Substitutions in a nanobody against an Actinomadura pentapeptide repeat-containing protein

The target, a pentapeptide repeat-containing protein from Actinomadura: MDRPEQAAAGSSGIRGRPWEPGAWPLDPEAVAALRGRTAVSTLYALDLDFRGADLTGADFIEAWLSGSDFSGCGLGRCVFWRAHCERANFRGADLARADFVKAFLSGADFAGARMHGVRLGRAECIRTSFAGADLRRADIGDATFIDCDMRNADLRESNVVLTGLGGTDFTNTLVRGMTGSVVGSIVLTDHGVADELEGIRLERWFRRNGADVSVLH

The starting nanobody, numbered sequentially rather than by an antibody scheme: QVQLVESGGGLVQPGGSLRLSCAASGITGSAIVAGWYRQAPGKQRELVARSPNNGSIYYADSVKGRFTISRDNDKSTVYLQMNSLKPEDTAVYYCNIISPNESTGEPIKSWGQGTQVTVSS

All structures and binding outcomes here were computed, not measured.

1. The first round made Ser56Asp in the binder's CDR2 and Pro107Ile in CDR3. Ser56 had rested against target Gly36, and Pro107 against target Tyr44, Leu46 and Trp64. The predicted effect on binding was negative, so the starting design remained the running best. Asp56 formed a backbone-to-backbone hydrogen bond with Gly36 and Ile107 kept proline's partners, but binder Glu106 left Trp64. Proline's rigid ring may have shaped the loop, although this pairing could not establish that.

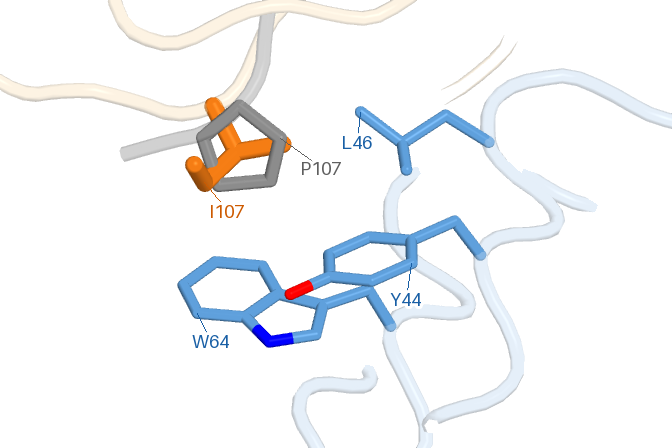
Pro107Ile, with the old side chain gray, the new one orange, and target Tyr44, Leu46 and Trp64 blue. The close-ups each come from a single predicted structure, whose polar contacts are dashed; the description keeps to bonds found in a majority of the models.

2. Glu106Gly and Lys109Glu both altered CDR3, where Glu106 had touched target Trp64 and Lys109 had lain against target Leu46, hydrogen-bonding to its backbone. Bearing these substitutions, the binder was predicted to bind much less strongly. No reliable pose emerged. Glutamate's side chain cannot donate lysine's hydrogen bond, and glycine loosens a loop, so either could have contributed.

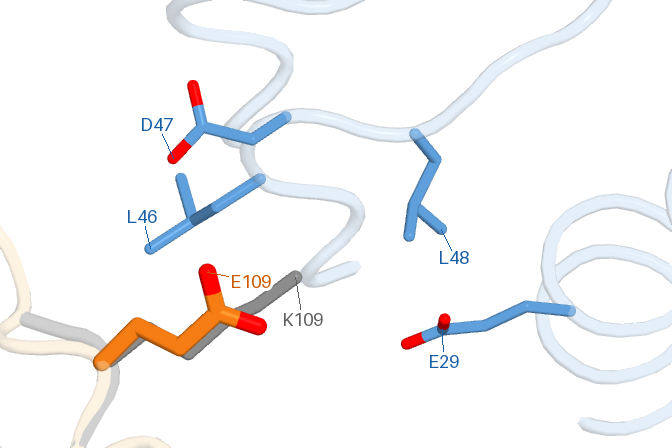
Lys109Glu with target Glu29, Leu46, Asp47 and Leu48.

3. Ile32Thr in CDR1 came with Arg50Asn in CDR2. Ile32 had contacted target Tyr44, while Arg50 had touched target Ala33 and hydrogen-bonded to the Tyr44 backbone. Predicted affinity fell sharply relative to the running best. The binder shifted: Thr32 met target Tyr44 and Trp64, Asn50 found no stable partner, and binder Pro107 lost Tyr44. Asparagine was probably too short to stand in for arginine, though threonine may also have mattered.

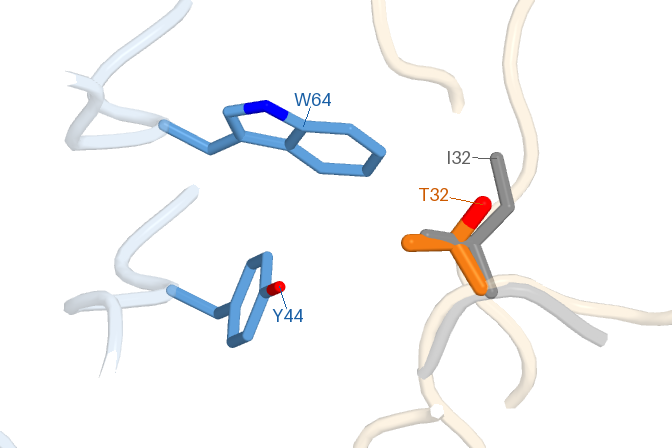
Ile32Thr with target Tyr44 and Trp64.

4. Ile32Met and Arg50Phe replaced the same two binder residues beside target Tyr44 and Ala33. Adding them was expected to make binding far weaker. Met32 still met Tyr44, and Phe50 lay against the target's helical Ala32 and Ala33, but the hydrogen bond to Tyr44 was gone. This suggested that nonpolar contact could not make up for that bond.

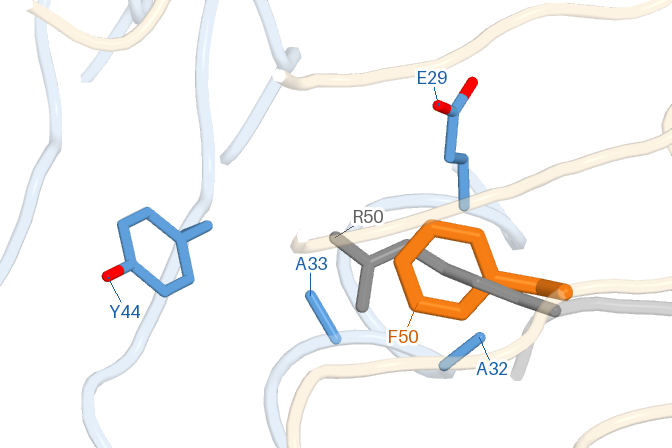
Arg50Phe with target Glu29, Ala32, Ala33 and Tyr44.

5. Pro107Arg alone replaced the proline nestled against target Tyr44, Leu46 and Trp64. The change seemed to hurt predicted binding. Arg107 kept Tyr44 and Trp64 but missed Leu46, and binder Glu106 again left Trp64. Despite contacts gained elsewhere, a flexible, charged side chain apparently suited this hydrophobic patch less well than a compact ring.

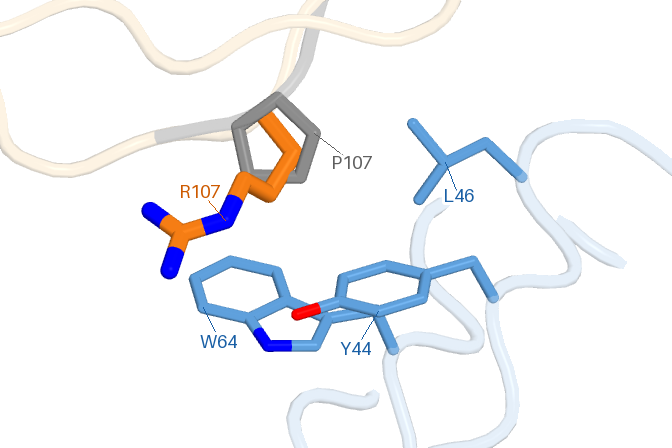
Pro107Arg with target Tyr44, Leu46 and Trp64.

6. Arg50Leu changed only the arginine bridging target Ala33 and the Tyr44 backbone. Its computed effect on binding was strongly negative. The binder could not be placed with confidence. Leucine has neither arginine's reach nor its hydrogen-bonding tip, and their loss was the likely cause.

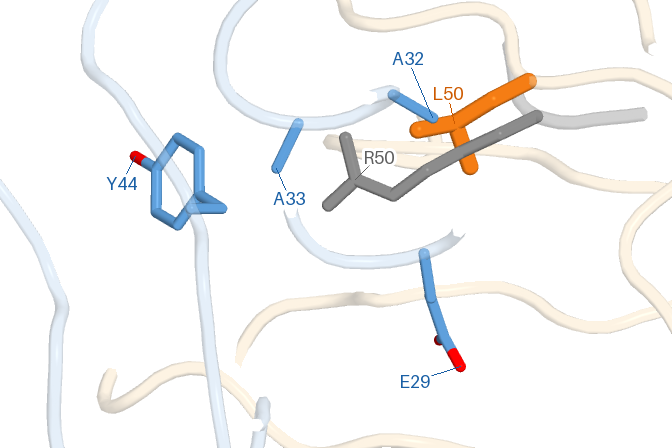
Arg50Leu with target Glu29, Ala32, Ala33 and Tyr44.

7. Ser56Asp was paired with Ile108Tyr in CDR3. Ser56 had contacted target Gly36, whereas Ile108 had only grazed target Leu46. With both substitutions, the binder was predicted to bind more strongly, and it became the running best. Asp56 made a backbone-to-backbone hydrogen bond with Gly36, while Tyr108 stayed peripheral. Aspartate's charge may have suited nearby target Arg35 and Arg37, but neither substitution could be credited separately.

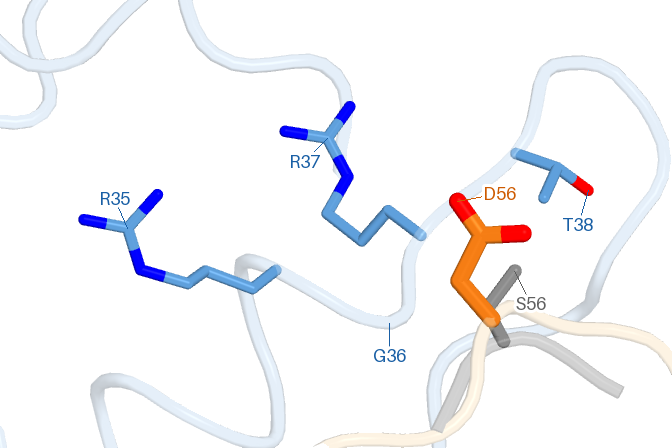
Ser56Asp with target Arg35, Gly36, Arg37 and Thr38.

8. Val33Leu lengthened a CDR1 side chain that touched target Tyr44 in the running best. Against that reference, modelled affinity decreased greatly. Leu33 scarcely reached Tyr44, and binder Arg50 lost a contact with target Ala32. The larger residue probably fitted poorly and disturbed its neighbours.

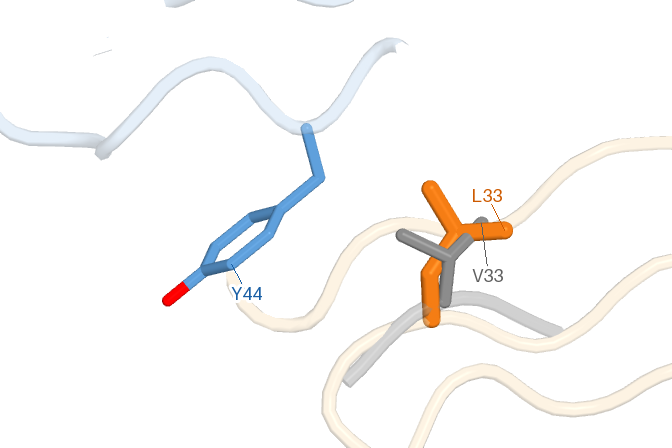
Val33Leu with target Tyr44.

9. Lys109Ile replaced a lysine that now formed a salt bridge with target Glu29, besides touching target Leu46 and bonding to its backbone. Adding it was predicted to weaken binding severely. No dependable pose was found. Isoleucine offers neither a charge nor a side-chain hydrogen bond, which suggested that lysine's amino group helped anchor CDR3.

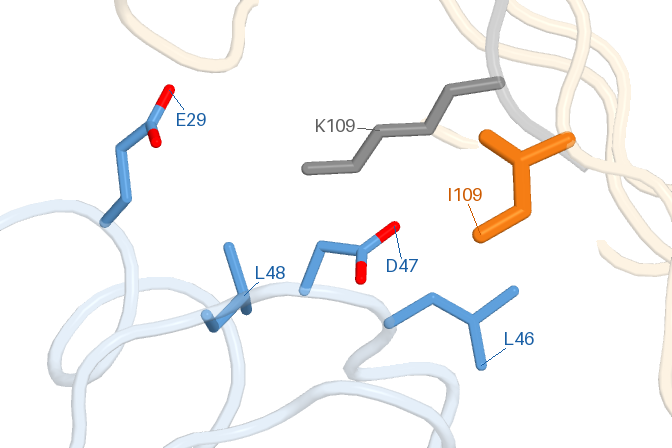
Lys109Ile with target Glu29, Leu46, Asp47 and Leu48.

10. Asp56Tyr and Lys109Ser came together. Asp56 had bonded to the backbone of target Gly36, and Lys109 had linked target Glu29 and Leu46. In the model, the pair seemed to hurt binding badly. Tyr56 traded the Gly36 bond for contact with target Thr38, while Ser109 made no lasting contact. The missing lysine was a plausible cause, leaving tyrosine's share unknown.

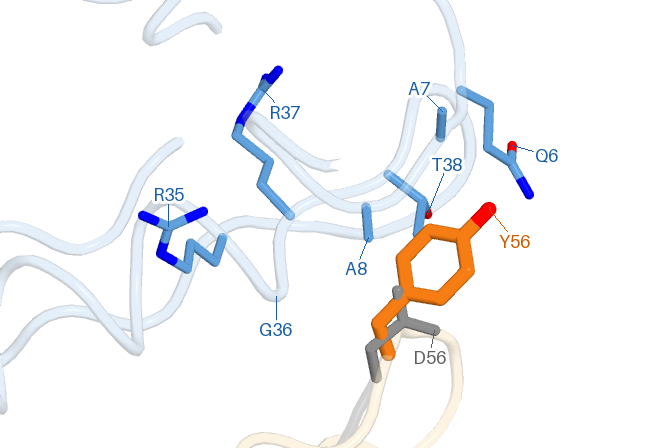
Asp56Tyr with target residues including Arg35, Gly36, Arg37 and Thr38.

11. Ile32Leu accompanied Pro107Ile. Both old residues had touched target Tyr44, and the proline also target Leu46 and Trp64. The predicted effect on binding was strongly negative. Both replacements kept those partners and binder Ile98 gained Tyr44, but binder Glu106 once more lost Trp64. An altered CDR3 shape was possible, though the contacts hardly explained so large a drop.

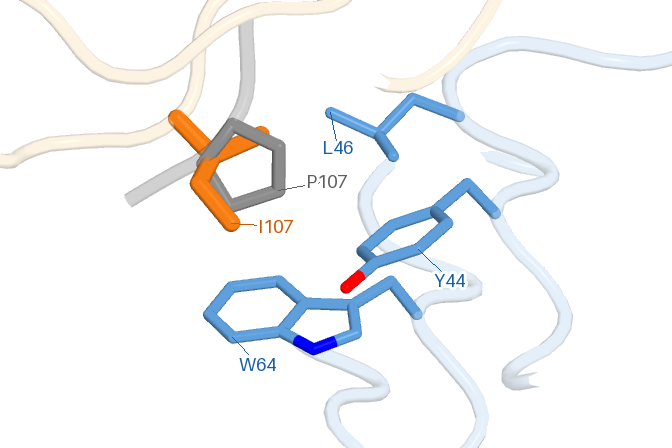
Pro107Ile with target Tyr44, Leu46 and Trp64.

12. Ile98Val removed a carbon from a CDR3 side chain lying against target Leu46. Bearing this substitution, the binder was expected to bind far less strongly. Val98 only brushed Leu46, and a new hydrogen bond between binder Asn54 and target Ser41 did not compensate. Close hydrophobic packing here apparently needed isoleucine's full length.

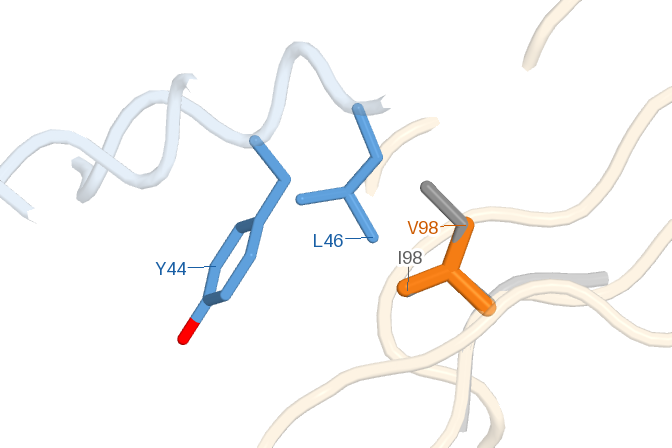
Ile98Val with target Tyr44 and Leu46.

13. Ile32Leu alone moved the branch point of a side chain touching target Tyr44. Predicted affinity increased greatly, and this design became the running best. Leu32 kept Tyr44, while binder Pro52 and Asn54 gained contacts with target Gly36 and Val40, respectively. Leucine's shape may have let CDR2 settle closer. The result also traced the loss in round 11 to Pro107Ile, the only difference between the two variants.

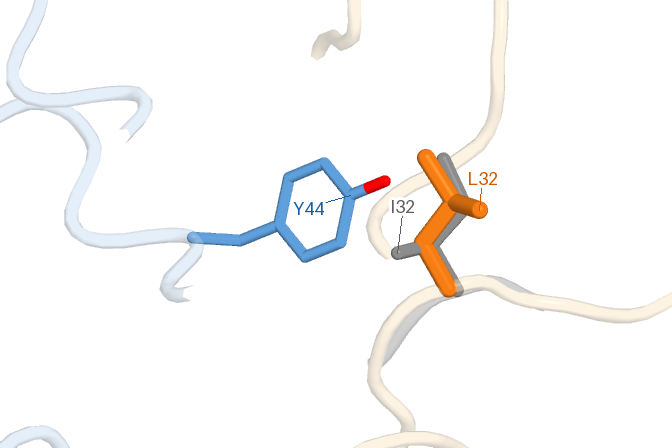
Ile32Leu with target Tyr44.

14. Asn54Ser in CDR2 was combined with Pro107Tyr. Asn54 had touched target Val40 and made a backbone hydrogen bond to target Thr38, while Pro107 had covered target Tyr44, Leu46 and Trp64. Adding the pair was expected to make binding much weaker. The pose was too uncertain to assign contacts. The loss was consistent with the other proline replacements, though serine may have contributed.

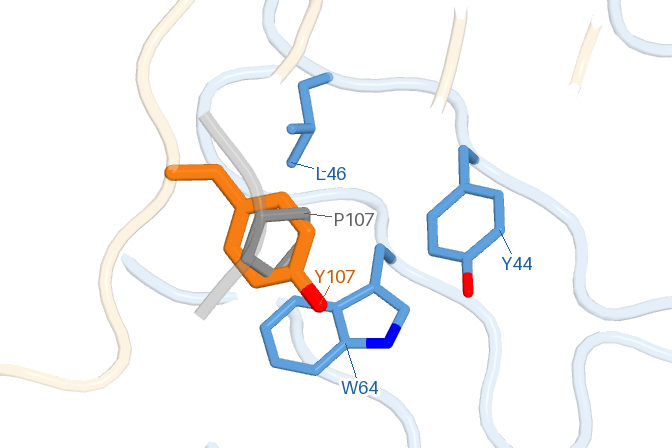
Pro107Tyr with target Tyr44, Leu46 and Trp64.

15. Arg50Tyr came with Tyr108Val. Arg50 had lain across target Ala32 and Ala33 and bonded to the backbone of target Tyr44, while Tyr108 had skimmed target Leu46. The changes seemed to hurt modelled binding. Tyr50 kept both alanines but lacked the hydrogen bond, and Val108 remained marginal. That missing bond was again a likely reason, although the two effects were not separated.

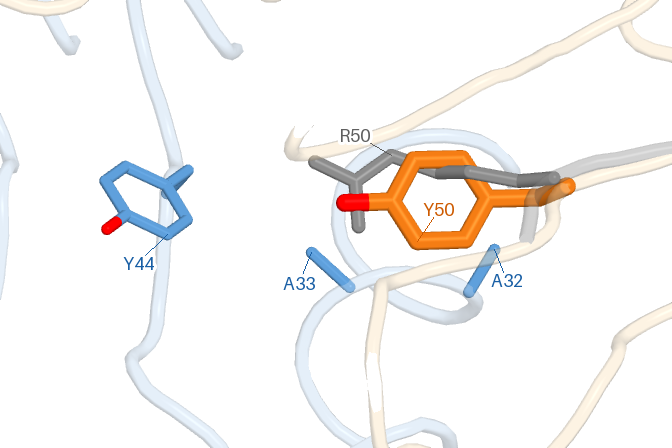
Arg50Tyr with target Ala32, Ala33 and Tyr44.

16. Asn54Ser and Tyr58Phe both altered CDR2, where Asn54 had engaged target Thr38 and Val40, and Tyr58 target Ala32 and Arg35. Their computed effect on binding was negative. Phe58 kept tyrosine's partners, but Ser54 merely grazed target Ser41, and binder Pro52 lost target Gly36. The contacts pointed toward position 54, without excluding a role for the tyrosine hydroxyl.

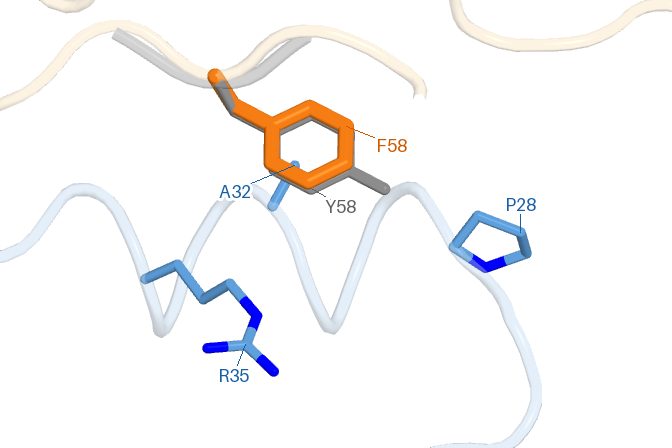
Tyr58Phe with target Pro28, Ala32 and Arg35.

17. Leu32Tyr put an aromatic ring where leucine had met target Tyr44. Carrying it, the binder was predicted to bind much less strongly. Tyr32 found no consistent partner, binder Asp56 moved from target Gly36 to Arg35, and binder Tyr58 lost that arginine. The ring was probably too bulky for the site, with effects spreading to CDR2.

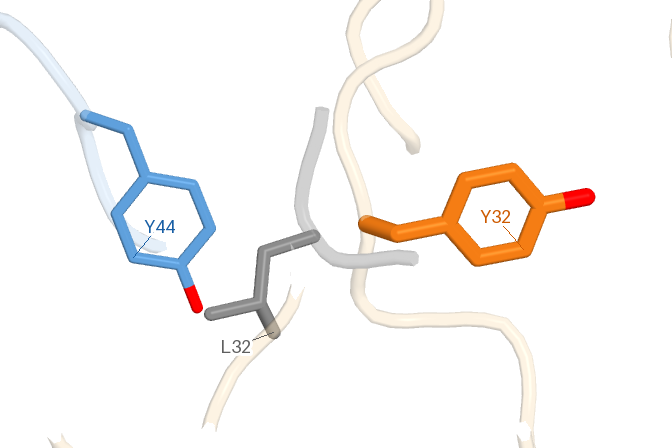
Leu32Tyr with target Tyr44.

The best design overall came from round 13. It carried Ile32Leu, Ser56Asp and Ile108Tyr, had a confidently modelled interface, and was predicted to bind far better than the starting nanobody.

Its sequence: QVQLVESGGGLVQPGGSLRLSCAASGITGSALVAGWYRQAPGKQRELVARSPNNGDIYYADSVKGRFTISRDNDKSTVYLQMNSLKPEDTAVYYCNIISPNESTGEPYKSWGQGTQVTVSS

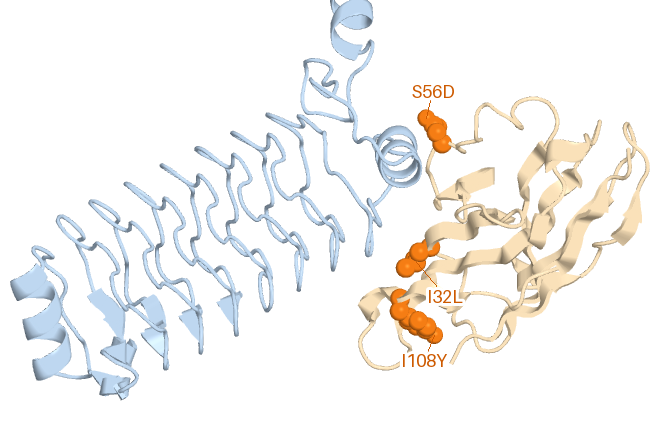
The final complex, with the target pale blue, the binder pale orange, and side chains differing from the start as orange spheres.

The predictions favored a binder that covered target Tyr44, Leu46 and Trp64 with closely fitted nonpolar side chains: leucine at 32, valine at 33, isoleucine at 98 and proline at 107. They also favored two long, positive binder residues, Arg50 reaching the Tyr44 backbone and Lys109 joining target Glu29 to the Leu46 backbone. The binder's framework Tyr37 and Leu47 also met Glu29 but were never varied.

Along the target's helix and following loop, the preferred design used Asn54, Asp56 and Tyr58, although these, like the peripheral Tyr108, were judged only in paired substitutions. The predictions argued against replacing Arg50, Pro107 or Lys109, lengthening Val33, shortening Ile98 or placing tyrosine at 32. On this surface, a side chain's exact shape appeared to matter as much as its hydrophobicity.